# Designing a minibinder against a bacterial GIY-YIG domain-containing protein

The target was a bacterial GIY-YIG domain-containing protein: MKDYYVYILLCNDGSYYTGMTSNMDARLWQHNNAYFPECYTASRLPLKLVYQTTFSDKYQAFDFEHRIKGWSRKKKQALISVDWNALSKVNN

The starting minibinder was: MAERLVRQLQNLDPETIPYDAFIAFARFVRRVIRELRREGRRADARRLARLLRRVIRAAIDYYSGSPSSRGRVRRLQRLLAAVERLL

This is the structural model for those sequences.
Amino acid sequence: MKDYYVYILLCNDGSYYTGMTSNMDARLWQHNNAYFPECYTASRLPLKLVYQTTFSDKYQAFDFEHRIKGWSRKKKQALISVDWNALSKVNN
Amino acid sequence: MAERLVRQLQNLDPETIPYDAFIAFARFVRRVIRELRREGRRADARRLARLLRRVIRAAIDYYSGSPSSRGRVRRLQRLLAAVERLL
Repeated sequence: MKDYYVYILLCNDGSYYTGMTSNMDARLWQHNNAYFPECYTASRLPLKLVYQTTFSDKYQAFDFEHRIKGWSRKKKQALISVDWNALSKVNN
Repeated sequence: MAERLVRQLQNLDPETIPYDAFIAFARFVRRVIRELRREGRRADARRLARLLRRVIRAAIDYYSGSPSSRGRVRRLQRLLAAVERLL
């Protein structure tokens, strides 16, 4: 089964970039190397991965990406904060 | 320039690159194709156009079937038609 990742990067100018990919490692490499210099993130390095979630269903991933791409900065920040809080609750 | 774009198009996977990044790259390649035609470099222009057509078709297939991607598919179809006019 293939996984589909929806992610948010924090750009150097403070903006957020929302993307979707089935190959997170390859896509992060492309971002970090400005492989496509015409793209939004290429002029906003360095980038920080601040949110990631995984779907097994391509169409659910498309729906989620489309939805959060339209969200305000405040809504994106809330999403990022929820994931951060969930991670901080993990006991070793 | 043309060699770099050929390699990028040959390795381009619609499932790796997000829609907005794909569109930006594809539009840039189309501008390069038009410049090559103006310079009389028809073989280079045709090679890029065929490769660009192939990846746009693959992107259409990838996004098809989702209601949330209907607008994306229509935009890709328009881009495909524009590229086919350059062949």

Every structure and outcome here reflects what a computer model predicted for the interface, and none was measured in a laboratory.

## The loop after helix 1 and its neighbors

The first mutant carried isoleucine in place of Glu15 and valine in place of Tyr63. Predicted affinity fell sharply, so the starting design remained the template, the best design so far. The binder's loop residue Glu15 had formed a salt bridge with target Lys2 and backbone hydrogen bonds with target Ser22, while Tyr63, in helix 3, had rested against target Phe62. The mutant had no reliable binding pose, and either substitution could have been responsible.

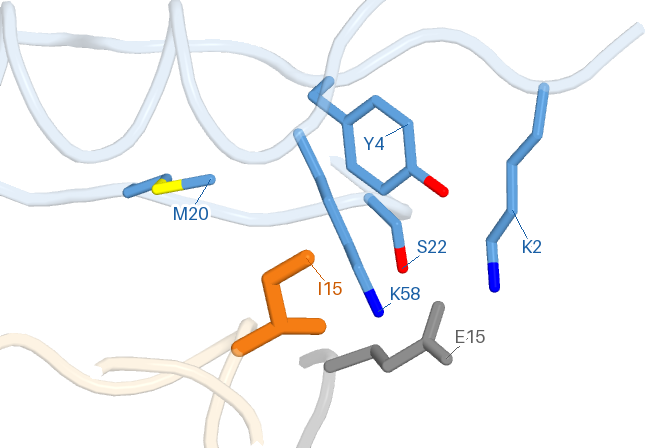
Isoleucine in place of Glu15 near target Lys2 and Ser22, with the old side chain gray, the new one orange and target residues blue. Only one of the repeated predictions is pictured each time, with dashes for its possible hydrogen bonds; the description keeps to bonds found in a majority of the models.

With serine in place of Ala21 and tyrosine in place of Phe25, both in helix 2, the modelled interaction got stronger. Ser21 kept alanine's contact with target Cys39 and added hydrogen bonds to target Tyr17 and Arg27, suggesting that a small polar group suited this spot. Tyr25 lay against target Phe36, as phenylalanine had, and the binder's Arg4 gained a salt bridge with target Glu38. This mutant became the template.

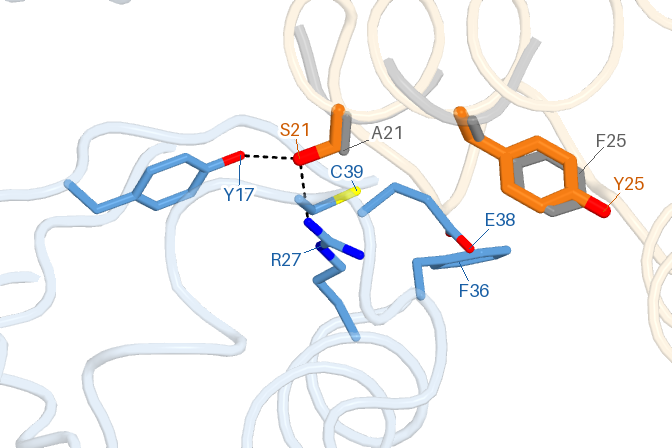
Serine in place of Ala21 and tyrosine in place of Phe25, with target Tyr17, Arg27, Phe36 and Cys39.

Threonine in place of Leu12, together with tyrosine in place of Glu15, was computed to be highly unfavorable. Leu12 had given target Phe36 a hydrophobic partner, and Glu15 had linked the loop to target Lys2, Thr21 and Ser22. No dependable pose emerged. A shorter, more polar residue at 12 or a bulky ring at 15 may have unsettled the loop.

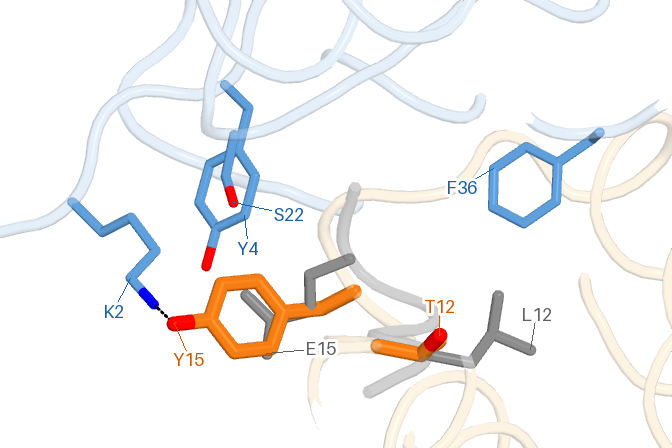
Tyrosine in place of Glu15 and threonine in place of Leu12, with target Lys2, Ser22 and Phe36.

Next came valine in place of Thr16 and alanine in place of Pro18, and predicted affinity increased. Val16 preserved threonine's backbone hydrogen bond to target Thr21 and its contacts with target Ala26 and Arg27. Ala18 only grazed the surface where proline had met target Gly19 and Arg27. Farther away, the binder's Tyr25 and Phe28 reached target Pro37, and its Arg31 replaced Arg4 as the partner of target Glu38. The local contacts did not explain the gain, but both substitutions entered the template.

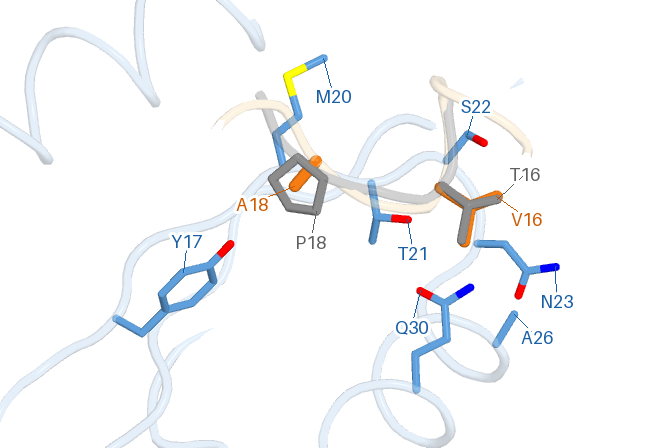
Valine in place of Thr16 and alanine in place of Pro18, with target Tyr17, Thr21 and Ala26.

The modelled interaction became much weaker with phenylalanine in place of Val16 and glutamate in place of Tyr63, and the binder could not be placed with any certainty. A large ring may not have fitted where valine met target Ala26 and Arg27. Glutamate, meanwhile, was probably a poor substitute for an aromatic partner of target Phe62.

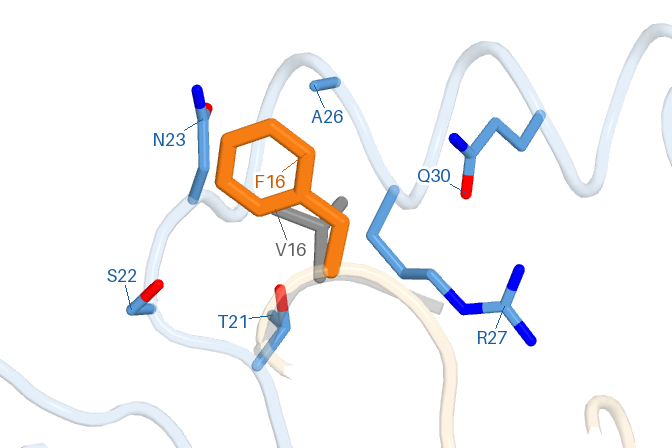
Phenylalanine in place of Val16, with target Thr21, Ala26 and Arg27.

## Helices 2 and 4 and the edges of the interface

Tryptophan in place of Ser64 and phenylalanine in place of Ser69 lowered predicted affinity. Both serines had made only glancing contact with the target. Trp64, in the loop before helix 4, formed a backbone hydrogen bond to target Tyr59, and Phe69, within that helix, leaned on target Phe62 and His66. The binder's Val16 lost touch with target Ala26, but the contacts offered no clear reason for the decline.

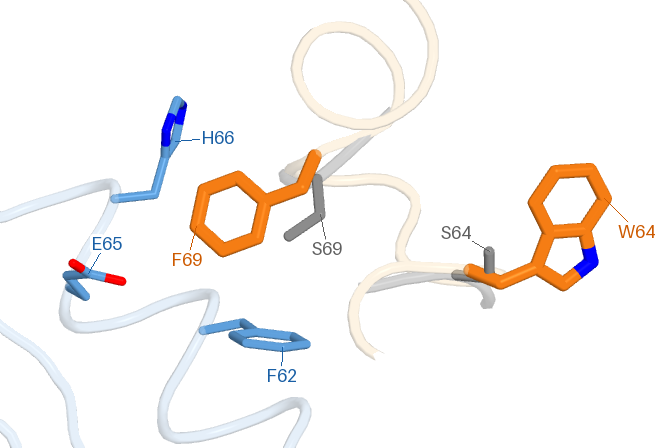
Phenylalanine in place of Ser69 and tryptophan in place of Ser64, with target Phe62 and His66.

A mutant with lysine in place of Ser21 and arginine in place of Phe28 showed a steep drop in predicted affinity. It yielded no trustworthy pose. Ser21 had hydrogen-bonded to target Tyr17 and Arg27, so a long, positive lysine may have been both crowded and repelled there. The other substitution removed a ring that had covered target Pro37 and Glu38.

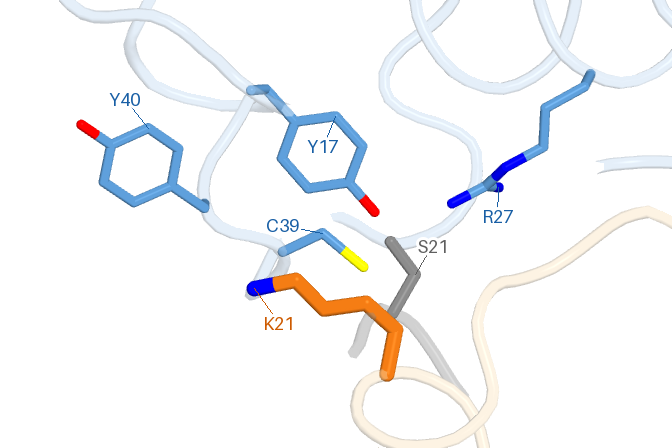
Lysine in place of Ser21, with target Tyr17, Arg27 and Cys39.

Glycine in place of Ala24 and leucine in place of Arg72 were computed to be unfavorable. In helix 2, glycine lost alanine's contact with target Cys39, and it may also have loosened the helix. In helix 4, Arg72 had paired with target Glu65 while sitting near the like charge of target Lys69. Leucine gave up both for contact with target Phe62.

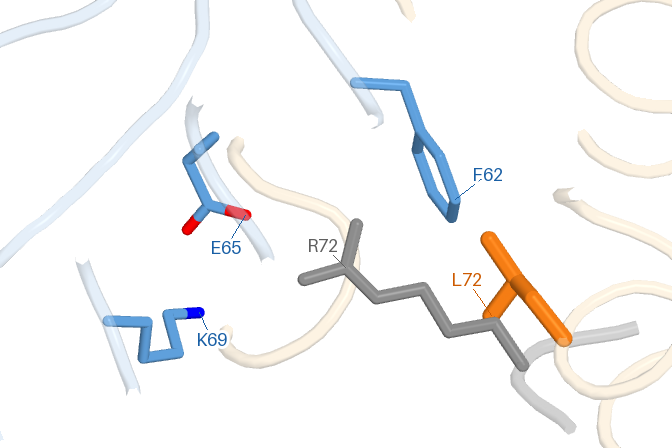
Leucine in place of Arg72, with target Phe62, Glu65 and Lys69.

When leucine went in place of Gln8 and tyrosine in place of Arg31, the modelled interaction got far weaker. Leu8, in helix 1, still touched target Tyr35 but could not make glutamine's hydrogen bond to that residue's backbone. Tyr31 found no lasting contact to replace the salt bridge with target Glu38, and the binder's Tyr25 and Phe28 came away from target Pro37. Losing polar anchors on the same target loop plausibly loosened this edge.

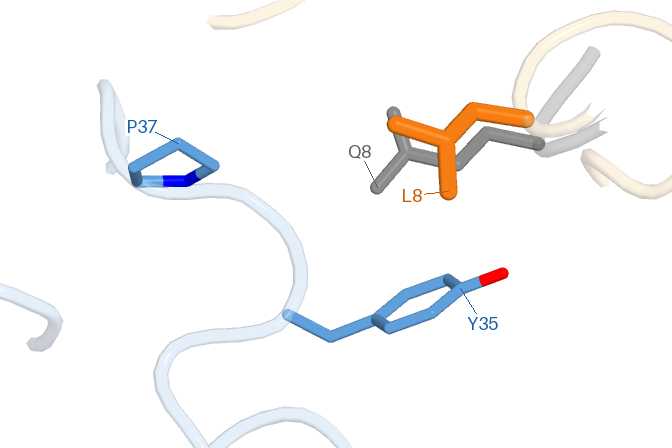
Leucine in place of Gln8, with target Tyr35 and Pro37.

## Around target Phe36 and Phe62

Phenylalanine in place of both Tyr25 and Tyr62 left predicted affinity essentially unchanged, and the template stayed. The binder's Phe25 kept target Phe36 but lost Pro37. Its Phe62, at the end of helix 3, retained the backbone hydrogen bond to target Lys58 and the contact with target Phe62, and also reached target Tyr4 and Met20. Neither tyrosine hydroxyl appeared essential.

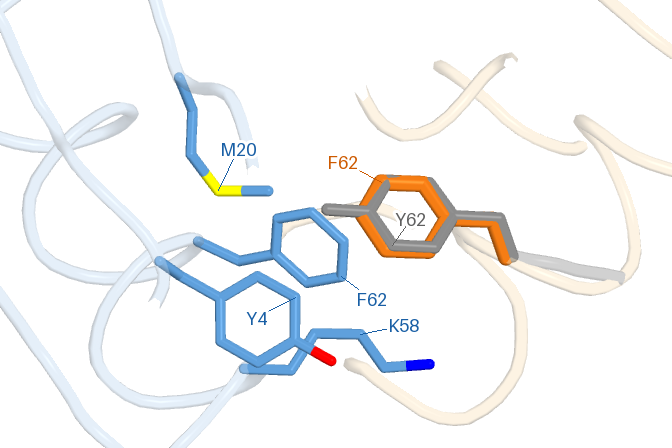
Phenylalanine in place of Tyr62, with target Tyr4, Met20, Lys58 and Phe62.

Predicted affinity decreased with glutamate in place of Tyr62 and valine in place of Gly65. Glu62 exchanged the backbone hydrogen bond to target Lys58 for a salt bridge. Val65 settled against target Lys58 and Phe62, whereas glycine had only brushed target Tyr59. The new contacts may not have repaid the loss of an aromatic ring, or the binder's loop may have needed glycine's flexibility.

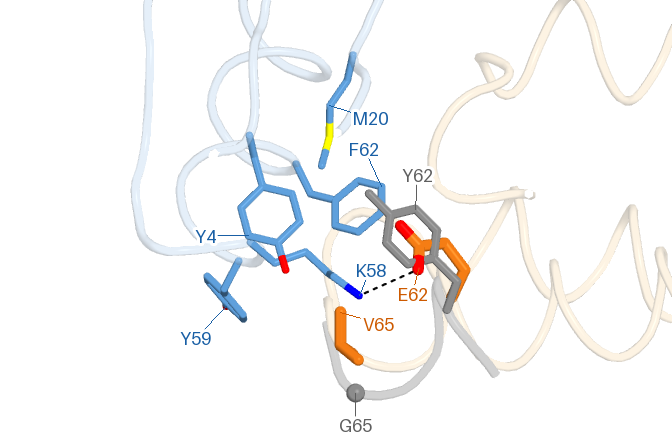
Glutamate in place of Tyr62 and valine in place of Gly65, with target Lys58, Tyr59 and Phe62.

Aspartate in place of Ala24, paired with serine in place of Arg72, was computed to be roughly neutral and was not kept. Asp24 only skimmed target Glu38, Cys39 and Tyr40, and Ser72 lost the salt bridge with target Glu65. That bridge therefore seemed dispensable, perhaps because nearby target Lys69 offset its benefit. By inference, the earlier decline with Gly24 and Leu72 involved more than losing those original contacts.

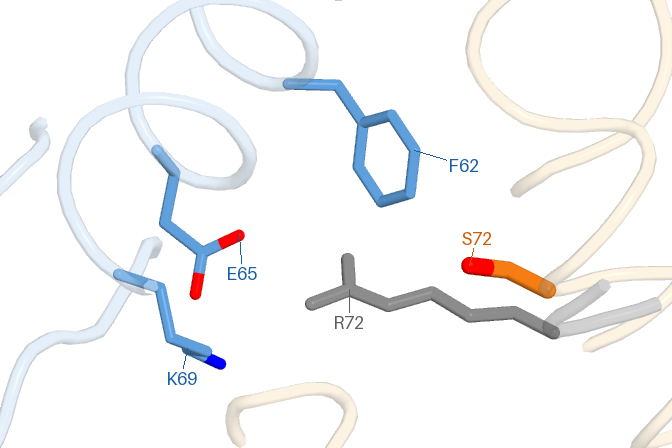
Serine in place of Arg72, with target Phe62, Glu65 and Lys69.

Isoleucine in place of Tyr25 and tyrosine in place of Gly65 weakened the modelled interaction. Ile25 still met target Phe36 and traded Pro37 for Cys39, while Tyr65 made no persistent contact. The binder's Phe28 also left target Pro37, and Arg31 lost its salt bridge. Similar losses had been tolerated with Phe25, so the missing ring at 25 or the missing glycine at 65 seemed likelier causes.

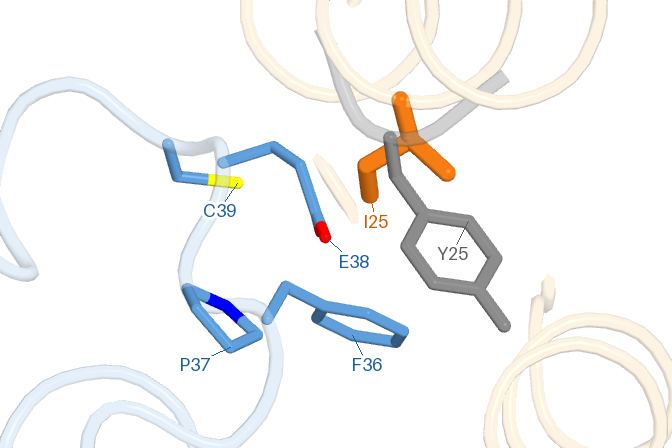
Isoleucine in place of Tyr25, with target Phe36, Pro37 and Cys39.

With glycine in place of Tyr25 and isoleucine in place of Phe28, predicted affinity plunged. The two helix 2 rings had together covered target Phe36, Pro37 and Glu38, and without them no convincing pose was found. Removing so much aromatic surface at once probably undermined this patch.

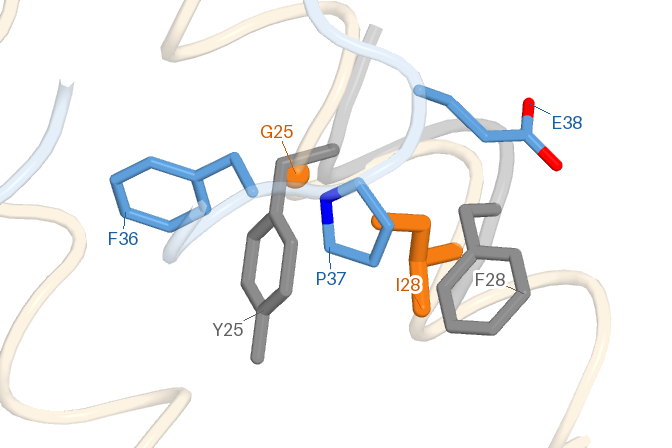
Isoleucine in place of Phe28 and glycine in place of Tyr25, with target Phe36, Pro37 and Glu38.

## Around target Tyr17 and Asp63

Aspartate in place of Ala18 and valine in place of Ser68 strengthened the modelled interaction. Where alanine had made little contact, Asp18 hydrogen-bonded to target Tyr7 and Tyr17, lay against Tyr17 and Gly19, and formed a salt bridge with target Arg27. A short acid appeared well matched to those hydroxyls and that positive charge. In helix 4, Val68 gave up serine's hydrogen bond to target Asp63 and nestled against target Phe62, Asp63 and His66. The pair was carried forward as the new template, though their separate contributions were unknown.

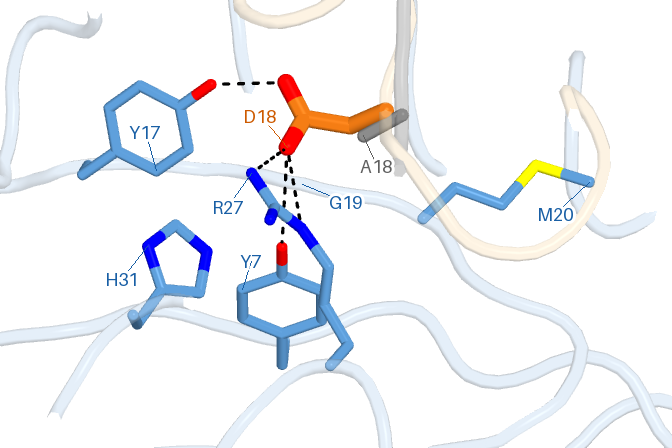
Aspartate in place of Ala18, with target Tyr7, Tyr17, Gly19 and Arg27.

Predicted affinity held about steady with glutamine in place of Glu15 and alanine in place of Val16, and the template was retained. Gln15 turned the salt bridge with target Lys2 into a hydrogen bond, and Ala16 lost contact with target Arg27. Both kept their backbone hydrogen bonds, to target Ser22 and Thr21 respectively. This suggested that the backbone pairing mattered more than the charge at 15.

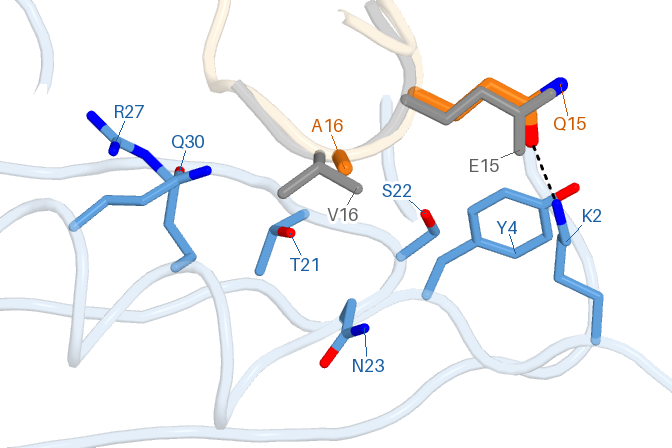
Alanine in place of Val16 and glutamine in place of Glu15, with target Lys2, Thr21, Ser22 and Arg27.

The combination of glutamate in place of Ile17 and histidine in place of Val68 was computed to be strongly unfavorable. Glu17 still touched target Phe36, but put a charge where the loop had offered a hydrophobic group, which may have been costly. His68 gained a hydrogen bond to target Asp63 and stayed beside target His66, while losing target Phe62.

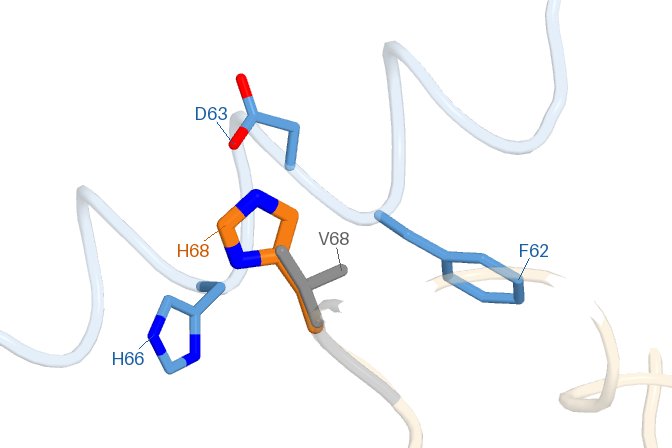
Histidine in place of Val68, with target Phe62, Asp63 and His66.

Glutamate in place of Leu12 and leucine in place of Asp20 made the modelled interaction weaker. Glu12 remained against target Phe36, again setting an acid beside that ring. Leu20, in helix 2, touched target Lys69 but could not reproduce aspartate's salt bridge with it. Either chemical mismatch could have accounted for the decline.

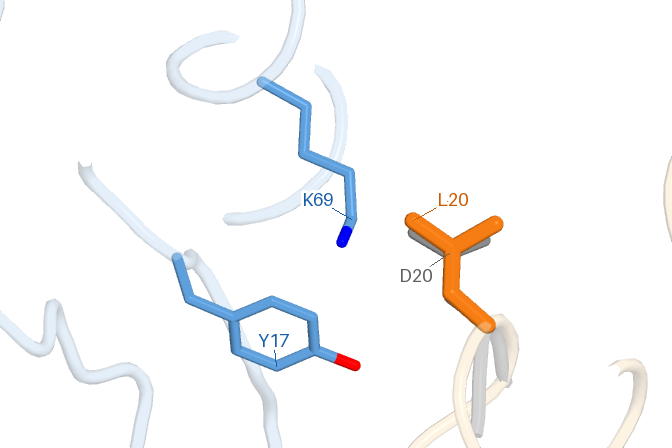
Leucine in place of Asp20, with target Tyr17 and Lys69.

Glutamine in place of Asp20 and threonine in place of Val68 made little difference to predicted affinity and were not adopted. Gln20 hydrogen-bonded to target Lys69 and touched target Tyr17, so a neutral polar residue seemed able to stand in for the acid. Thr68, like histidine, lost target Phe62 and hydrogen-bonded to target Asp63. Its tolerance suggested that the earlier large drop owed more to Glu17 or to histidine's bulk than to that lost contact.

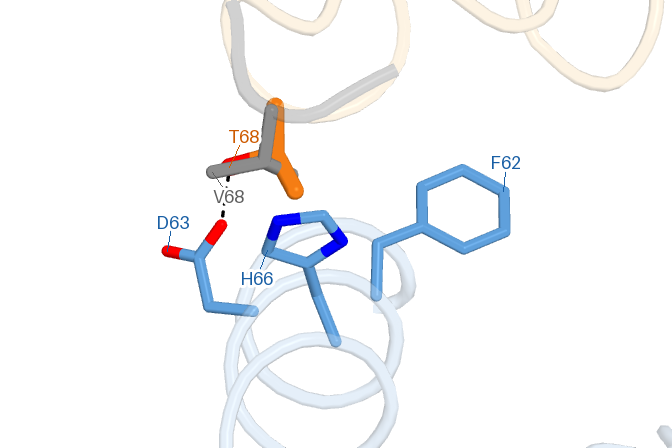
Threonine in place of Val68, with target Phe62, Asp63 and His66.

## What the target wants from a binder

The best design was the template carrying Val16, Asp18, Ser21, Tyr25 and Val68. Its predicted affinity was far higher than that of the starting design, and its interface was modelled with confidence.

Its sequence was: MAERLVRQLQNLDPEVIDYDSFIAYARFVRRVIRELRREGRRADARRLARLLRRVIRAAIDYYSGSPVSRGRVRRLQRLLAAVERLL

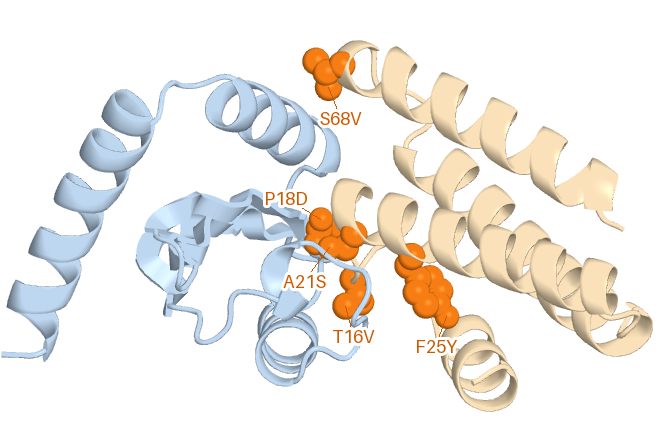
The whole final complex, with the target pale blue, the binder pale orange and side chains that differ from the start shown as orange spheres.

Because substitutions came in pairs, preferences at single positions were inferences. At the center, the predictions favored short polar side chains facing target Tyr7, Tyr17 and Arg27, with aspartate at binder position 18 and serine at 21. Position 20 suited a polar partner for target Lys69. The backbone of binder residues 15 and 16 held target Ser22 and Thr21, with glutamate or glutamine at 15 and a small residue at 16.

Around target Tyr35 to Glu38, the predictions favored hydrophobic residues at binder positions 12 and 17, aromatic rings at 25 and 28, and a hydrogen-bonding glutamine at 8. Near target Phe62, they favored rings at binder positions 62 and 63, glycine at 65, and valine or threonine at 68. The binder's Arg72 appeared replaceable.

The changes to avoid, judging by the mutants computed to be unfavorable, were acids against target Phe36 or Phe62, bulky residues at binder positions 15, 16 and 21, large rings at 64 and 69, and glycine within helix 2.